Mutating a minibinder against dihydrofolate reductase

The target is dihydrofolate reductase, the enzyme that reduces dihydrofolate to tetrahydrofolate. Its binding site here combines short helical stretches with loops, mixing nonpolar side chains, charged groups and exposed backbone.

Target sequence: MTGPELFLVFARAQNGVIGQNGRLPWHIPADLAHFKRLTMGTPMIMGRATYDSLPGVLPGRRHIVLTRDEDWSGEDAEIAHDFDSAIHLANAARIAVIGGADVFAQAMPLARRIEMTEVHRDFEGDVTMPAPPADEWEETGRTDCPEDGNRPAYSFVTLRRRA

Starting binder, 92 residues: MDKEIREKMKELLNEMDLLMMELAHISGRQAERLKEIRKEFNKRKKEFLKYYRMASPENRKLVKEYFETLLRGYKKGYRKALKKVEEYRRKQ

Folding the sequences together gives this model.
Amino acid sequence: MTGPELFLVFARAQNGVIGQNGRLPWHIPADLAHFKRLTMGTPMIMGRATYDSLPGVLPGRRHIVLTRDEDWSGEDAEIAHDFDSAIHLANAARIAVIGGADVFAQAMPLARRIEMTEVHRDFEGDVTMPAPPADEWEETGRTDCPEDGNRPAYSFVTLRRRA
Amino acid sequence: MDKEIREKMKELLNEMDLLMMELAHISGRQAERLKEIRKEFNKRKKEFLKYYRMASPENRKLVKEYFETLLRGYKKGYRKALKKVEEYRRKQ
């Protein structure tokens, strides 16, 4: 066990969509509560698009924004210009990675855990992600939640990297 | 009693946090939902402040920074959502 534990947090539709126009194409209140529980007290690494998609600064969690733009600044944001610098800046035993797709791709080789919400419906979107490969990632937890009115069924899934 | 006040404040902050996070999902055509969010947030803020004034100095300290950060986030998120609603209406 060397270095901090990086874990990815994202929701993924049945067809692989994770975003549309810089936001989630669904609204699932239980998933918002789940996200809060997972990230509270933990620094969050994200790209600019994800930062801009937040309503504002989320209390109780540091915002580390990964951008190549040296002149960019954001309210209550810490800035890093490459992924290794972001990890160093986080300076924590556990670090959440919350998107977008490019930041997930950079984090994936280093991550040991994924907290994925499976949204059991197809959605239109402009950002997709493949399912984590089953030969690399073992499902170690699952909570299934049924469809509720206009809200799709979903599952909270914990994946850990296979030894 | 002091424990009960702390727990009520935390409950209200959680509800307000979720309302704030919902603002990111408001589309331009959802003016009525945006009004509901504002009403529900303000109702809970008023109730939170009632308990905050009753709370011990120790319990106020525990929640103060979280509450202040939450208010800043809500104001920004509300402006973003309102802008989307206003832009939609101009195009109708």
């Amino acid at each position: 066990m060397t270095g901090p534990e990086l874990f990815l947090v994202f929701a993924r539709a049945q067809n692989g969509v994770i975003g549309q126009n810089g936001r989630l194409p669904w609204h699932i209140p239980a998933d918002l509560a789940h996200f809060k529980r997972l990230t509270m007290g933990t620094p969050m690494i994200m790209g600019r698009a994800t930062y801009d998609s937040l309503p504002g600064v989320l209390p109780g969690r540091r915002h580390i924004v990964l951008t190549r733009d040296e002149d960019w600044s954001g309210e209550d944001a810490e800035i890093a210009h490459d992924f290794d610098s972001a990890i160093h800046l986080a300076n924590a035993a556990r670090i959440a990675v919350i998107g977008g797709a490019d930041v997930f791709a950079q984090a994936m080789p280093l991550a040991r855990r994924i907290e994925m919400t499976e949204v059991h419906r197809d959605f239109e979107g402009d950002v997709t992600m493949p399912a984590p490969p089953a030969d690399e990632w073992e499902e170690t937890g699952r909570t299934d939640c049924p469809e509720d009115g206009n809200r799709p069924a979903y599952s909270f899934v914990t994946l850990r990297r296979r030894a | 009693m002091d424990k009960e006040i702390r727990e009520k404040m935390k409950e209200l902050l959680n509800e307000m946090d979720l309302l704030m996070m919902e603002l990111a999902h408001i589309s331009g055509r959802q003016a009525e939902r945006l009004k509901e969010i504002r009403k529900e947030f303000n109702k809970r803020k008023k109730e939170f402040l009632k308990y905050y004034r009753m709370a011990s100095p120790e319990n106020r300290k525990l929640v103060k920074e979280y509450f202040e950060t939450l208010l800043r986030g809500y104001k920004k998120g509300y402006r973003k959502a309102l802008k989307k609603v206003e832009e939609y209406r101009r195009k109708q």

The binder meets the site with helices 1 and 3. All structures and binding effects described here are computed predictions, not measurements. Each candidate is made from, and compared with, the current lead, which at first is the starting binder. Residues belong to the binder unless assigned to the target.

1. P57→K replaces a helix 3 proline that has no steady target contact. Bearing this substitution, the binder is predicted to bind about as strongly as before. The lysine finds no partner either, which probably explains the indifference, and the lead stays.

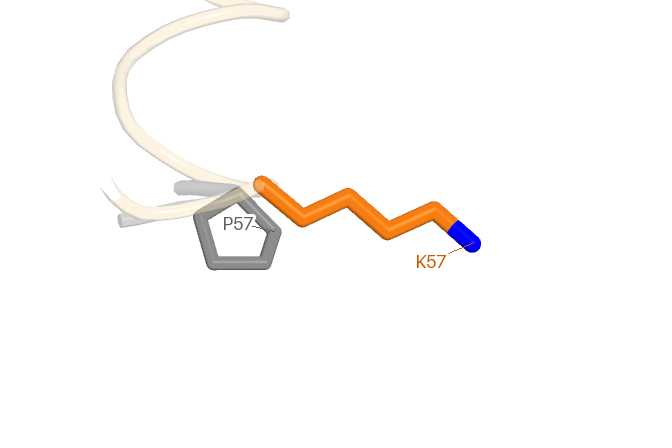
P57→K, with no target residue near enough to draw; close-ups show old side chains in gray, new ones in orange and target residues in blue. Each close-up shows one of several predicted models, with close polar atoms joined by dashes; the discussion ignores those that don't recur across predictions.

2. N14→R/K80→L changes two hydrogen bonders: N14 in helix 1 reaches target K36, and K80 in helix 3 reaches the backbone of target D52 and L54. Predicted binding goes down sharply, and the pair is dropped. The model cannot place this binder reliably. Arginine may repel target K36, and leucine's side chain cannot hydrogen-bond, but the two effects cannot be separated.

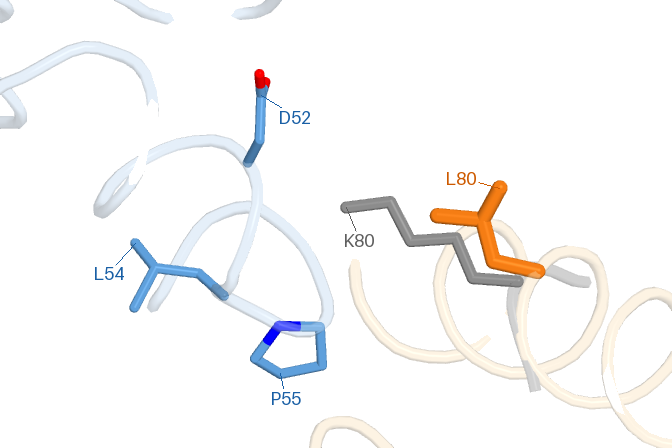
K80→L, laid onto the earlier design's pose, with target D52, L54 and P55.

3. K84→R alters a helix 3 lysine lying near the like charge of target R23. The mutation likely favors complex formation, and this candidate becomes the current lead. The charges still match, so the contacts offer no clear explanation, although arginines can stack their flat ends together.

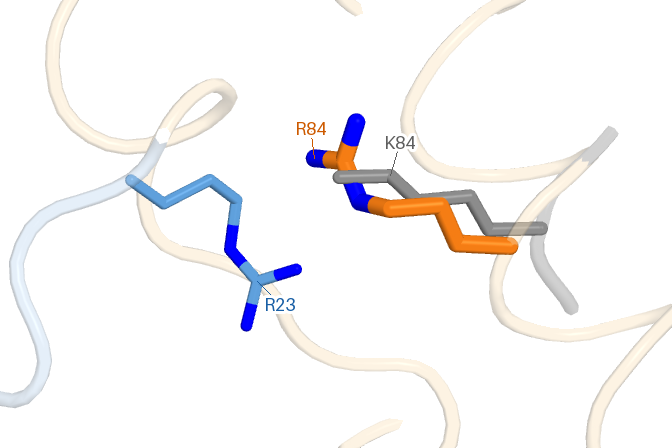
K84→R beside target R23.

4. L23→I reshapes a helix 1 residue that only grazes target P55. With this substitution, the binder is predicted to bind less strongly, so leucine stays. Isoleucine also grazes the proline, but M20 loses target L58, while H25 leaves target L32 and shifts its backbone hydrogen bond from target W26 to L24. Branching close to the backbone may unsettle the helix.

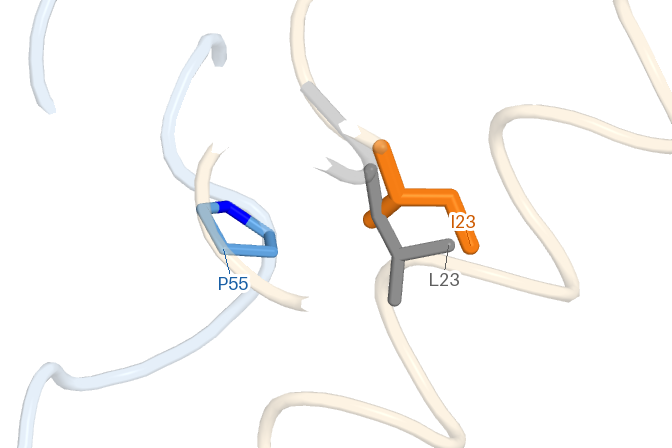
L23→I beside target P55.

5. A24→L enlarges a helix 1 alanine resting against target P55. Computed binding goes down, and alanine is kept. Leucine reaches target L54 as well as P55, but M20 loses target L58 and E22 loses its hydrogen bond to target H27. The extra bulk probably nudges the helix out of place.

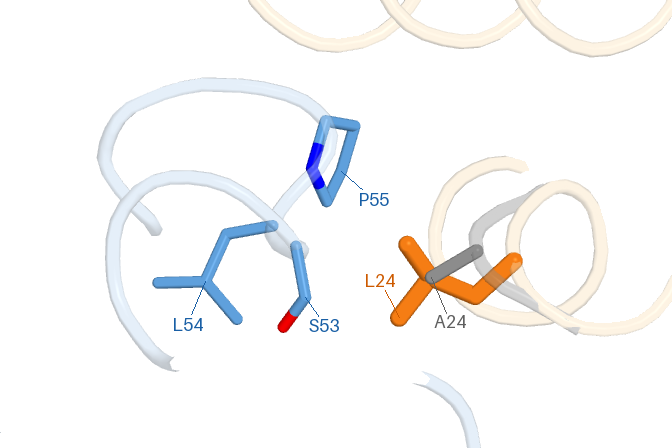
A24→L with target S53, L54 and P55.

6. H25→Q replaces a helix 1 histidine that touches target L24 and L32 and hydrogen-bonds to the backbone of target W26. The change likely favors complex formation and is carried forward. Glutamine lies against target H27 and L32 and bonds to the backbone of target I28, while E22 takes over from L18 against target L32. A flexible amide may fit this loop better than a rigid ring.

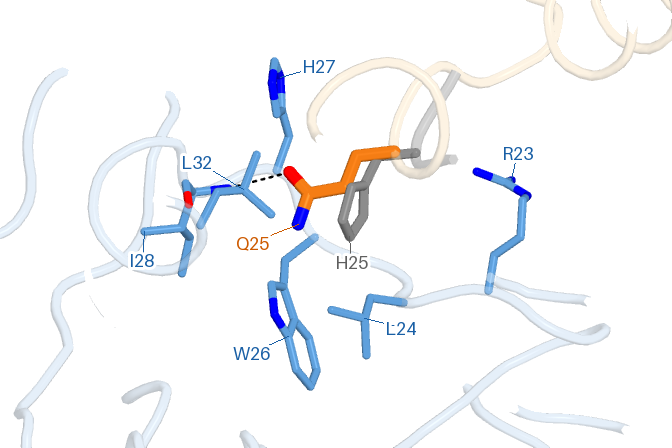
H25→Q with target R23, L24, W26, H27, I28 and L32.

7. M21→I/R84→D changes a helix 1 methionine lying against target L32 and F35, and the arginine against target R23. Bearing both substitutions, the binder is predicted to bind far less strongly, and neither is kept. Isoleucine loses target F35, while aspartate forms a salt bridge with target R23. An attractive new charge pair evidently does not guarantee improvement, though either mutation could be responsible.

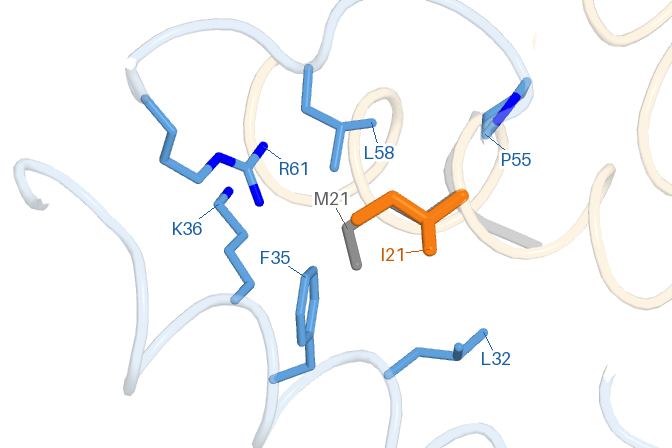
M21→I with target L32, F35, K36, P55, L58 and R61.

8. T69→V removes the hydroxyl from a helix 3 residue touching target V57 and P59. Predicted binding stays roughly put, as does the lead. Valine keeps only the target P59 contact, and its similar size and shape probably make it an adequate substitute.

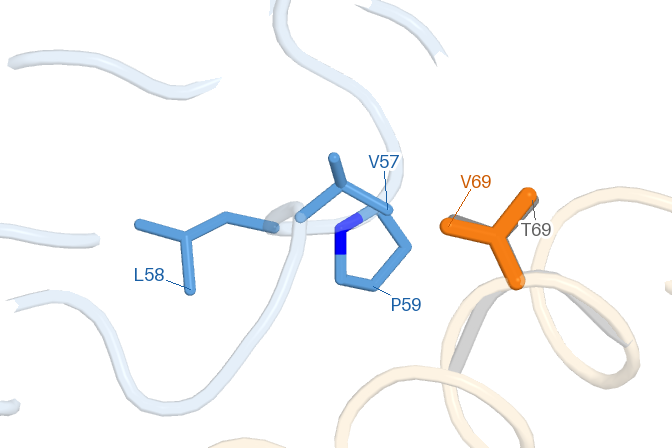
T69→V with target V57, L58 and P59.

9. L70→Y puts an aromatic ring where a helix 3 leucine meets target P59. The mutation likely disfavors complex formation strongly and is discarded. No dependable bound arrangement emerges, so crowding by the larger ring is only a plausible guess.

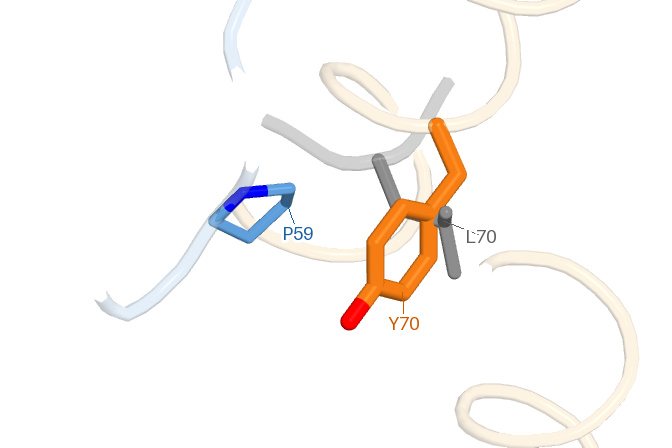
L70→Y near target P59.

10. N14→D/Y66→F changes two residues that hydrogen-bond to target K36; Y66, in helix 3, also touches target M40, P59 and G60. With these substitutions, the binder is predicted to bind more strongly and becomes the current lead. D14 makes a salt bridge and a backbone hydrogen bond with target K36. F66 gives up its hydrogen bond but keeps the packing, and D17 gains target P59. Pairing the lysine with an acid may be what helps, but neither mutation is tested alone.

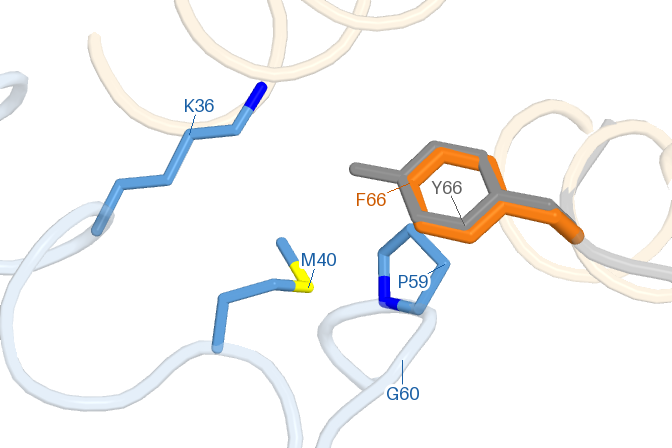
Y66→F with target K36, M40, P59 and G60.

11. M21→I now comes alone, at a methionine touching target L32, F35 and K36. Modelled binding goes down, so methionine stays. Isoleucine retains only target L32, and A24 loses target P55, suggesting that methionine's long, flexible reach matters. The larger drop in candidate 7 hints that R84→D also hurt, although the leads differ.

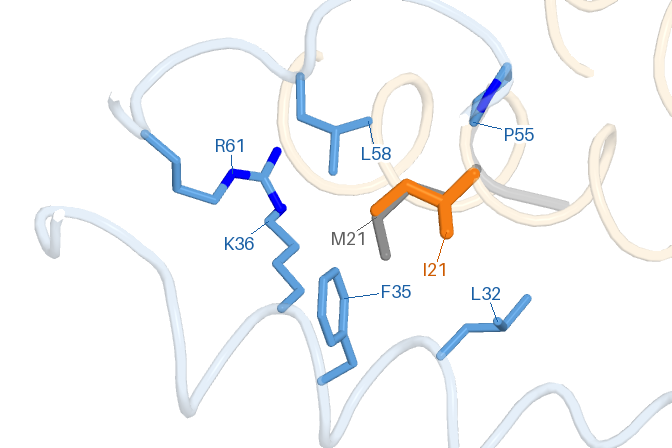
M21→I with target L32, F35, K36, P55, L58 and R61.

12. S27→T/G73→E changes a loop serine that brushes target R23 and a helix 3 glycine that brushes target P55, G56 and V57. The pair likely disfavors complex formation and is set aside. Threonine still just brushes target R23. Glutamate touches target G56 and V57 and bonds to the latter's backbone, but sits near the like charge of target D76. Q25 loses its bond to target I28, and R72 its salt bridge to target E75. Repulsion may contribute, though threonine cannot be cleared.

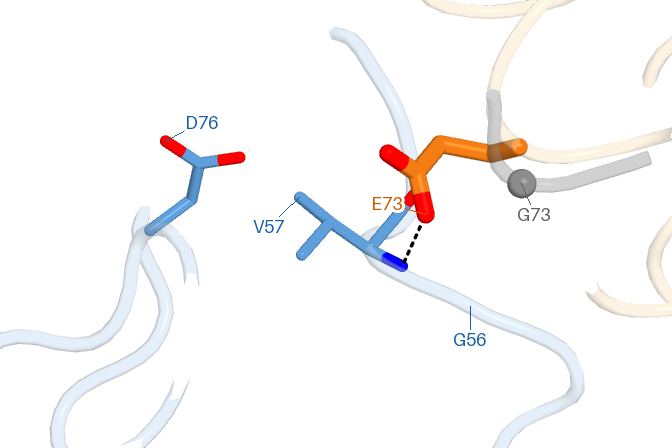
G73→E with target G56, V57 and D76.

13. T69→Y enlarges the threonine resting on target P59. Bearing this substitution, the binder is predicted to bind less strongly, and threonine remains. Tyrosine touches target V57 and D76 as well as P59, yet the wider contact does not pay. Since valine is tolerated, this position seems to prefer a compact side chain.

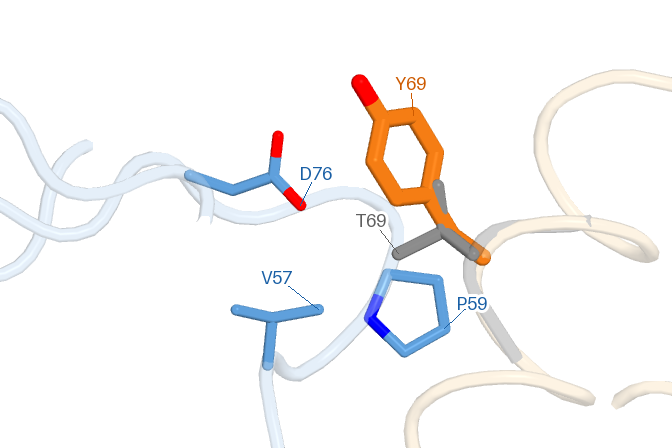
T69→Y with target V57, P59 and D76.

14. K80→V replaces the lysine that hydrogen-bonds to the backbone of target D52 and L54. Predicted binding goes down, and lysine is retained. Valine makes no lasting target contact, presumably because it is short and lacks an amine to offer backbone carbonyls. Losing those bonds may also explain part of candidate 2's drop.

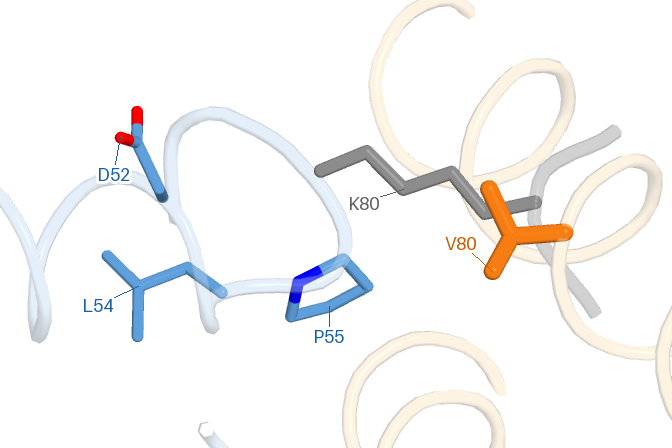
K80→V with target D52, L54 and P55.

15. G73→S adds a small side chain at the glycine skimming target P55, G56 and V57. The mutation likely favors complex formation and joins the current lead. Serine rests against target G56 and hydrogen-bonds to the backbone of target V57. Glutamate reaches that backbone too, but serine does so without the bulk or a negative charge near target D76, which may be its advantage.

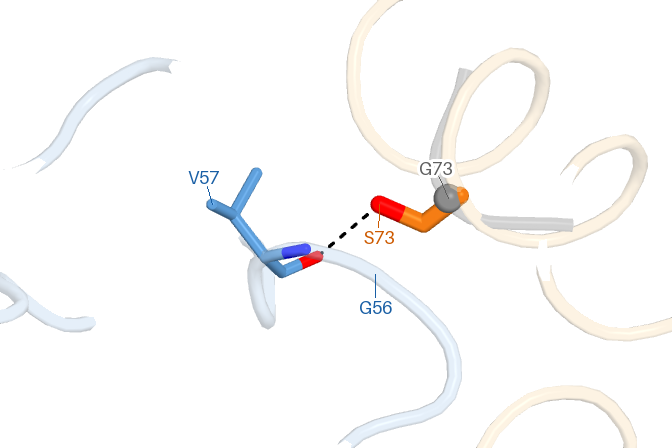
G73→S with target G56 and V57.

16. K43→E reverses a charge on helix 2, at a position with no consistent target contact. With this substitution, the binder is predicted to bind with essentially unchanged strength, and the lead stays. Glutamate is equally unengaged, so the charge here appears to matter little.

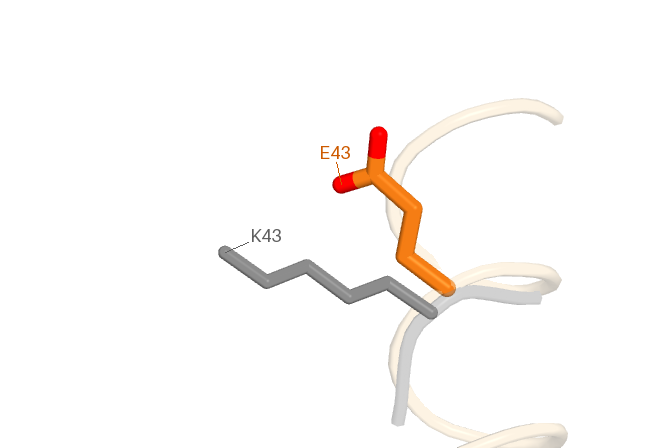
K43→E, with no target residue near enough to draw.

17. L70→F offers a ring without a hydroxyl in place of the leucine on target P59. Computed binding goes down steeply, so leucine is kept. Phenylalanine still touches the proline, but helix 1 suffers: D14 loses its backbone hydrogen bond to target K36, D17 loses target P59, and L18 trades target K36 for L32. With tyrosine also faring badly, ring bulk is the probable cause.

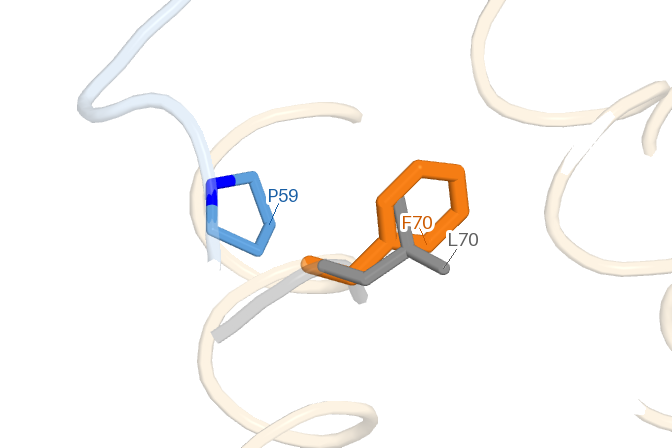
L70→F beside target P59.

18. K76→L replaces a helix 3 lysine that forms a salt bridge with target E75. The mutation likely leaves complex formation about unaffected and is not adopted. Leucine loses the bridge and only skims target P55 and G56, which suggests that this charge pair contributes little.

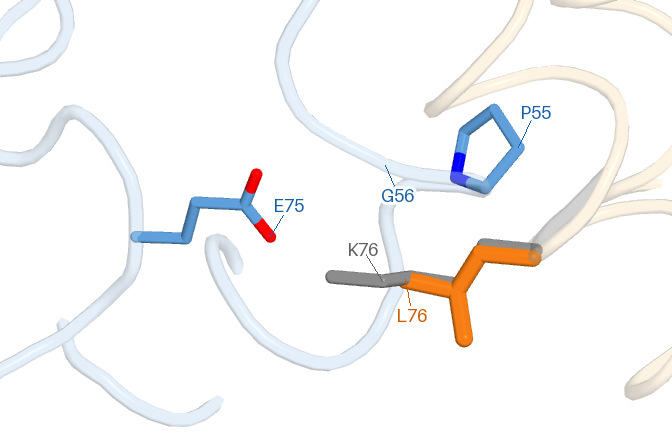
K76→L with target P55, G56 and E75.

The best design overall is candidate 15, carrying N14→D/H25→Q/Y66→F/G73→S/K84→R. It is predicted to bind far more strongly than the starting binder, and its interface is modelled with confidence.

Final binder: MDKEIREKMKELLDEMDLLMMELAQISGRQAERLKEIRKEFNKRKKEFLKYYRMASPENRKLVKEFFETLLRSYKKGYRKALKRVEEYRRKQ

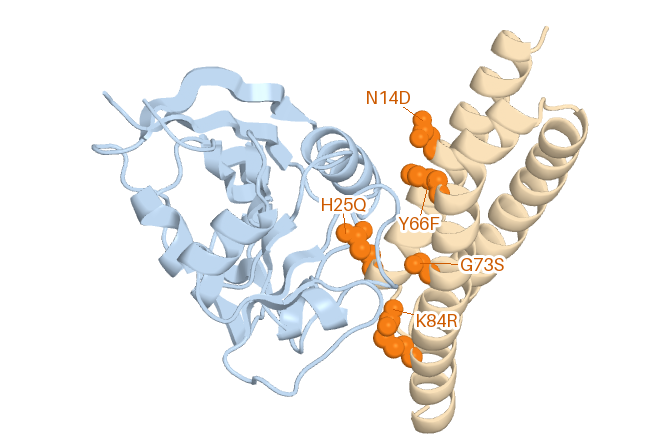
The final complex, with the target in pale blue, the binder in pale orange and side chains that differ from the start as orange spheres.

For this target, the predictions favor closely fitted nonpolar side chains: a long, flexible M21 against target L32 and F35, a small A24 against target P55, and leucine at 70 with a compact residue at 69 against target P59. They also favor polar groups that reach exposed target backbone, namely Q25 to I28, S73 to V57 and K80 to L54. Around target K36, the preferred arrangement has acids at 14 and 17 with phenylalanine at 66, although D14 and F66 are supported only as a pair. Arginine is preferred to lysine at 84, despite facing target R23.

The predictions argue against aromatic rings at 69 and 70, leucine at 24, isoleucine at 21 or 23, and a nonpolar side chain at 80. Positions 43, 57 and 76 tolerate the changes tried. An added contact or salt bridge is not enough by itself, so check what the neighboring residues lose.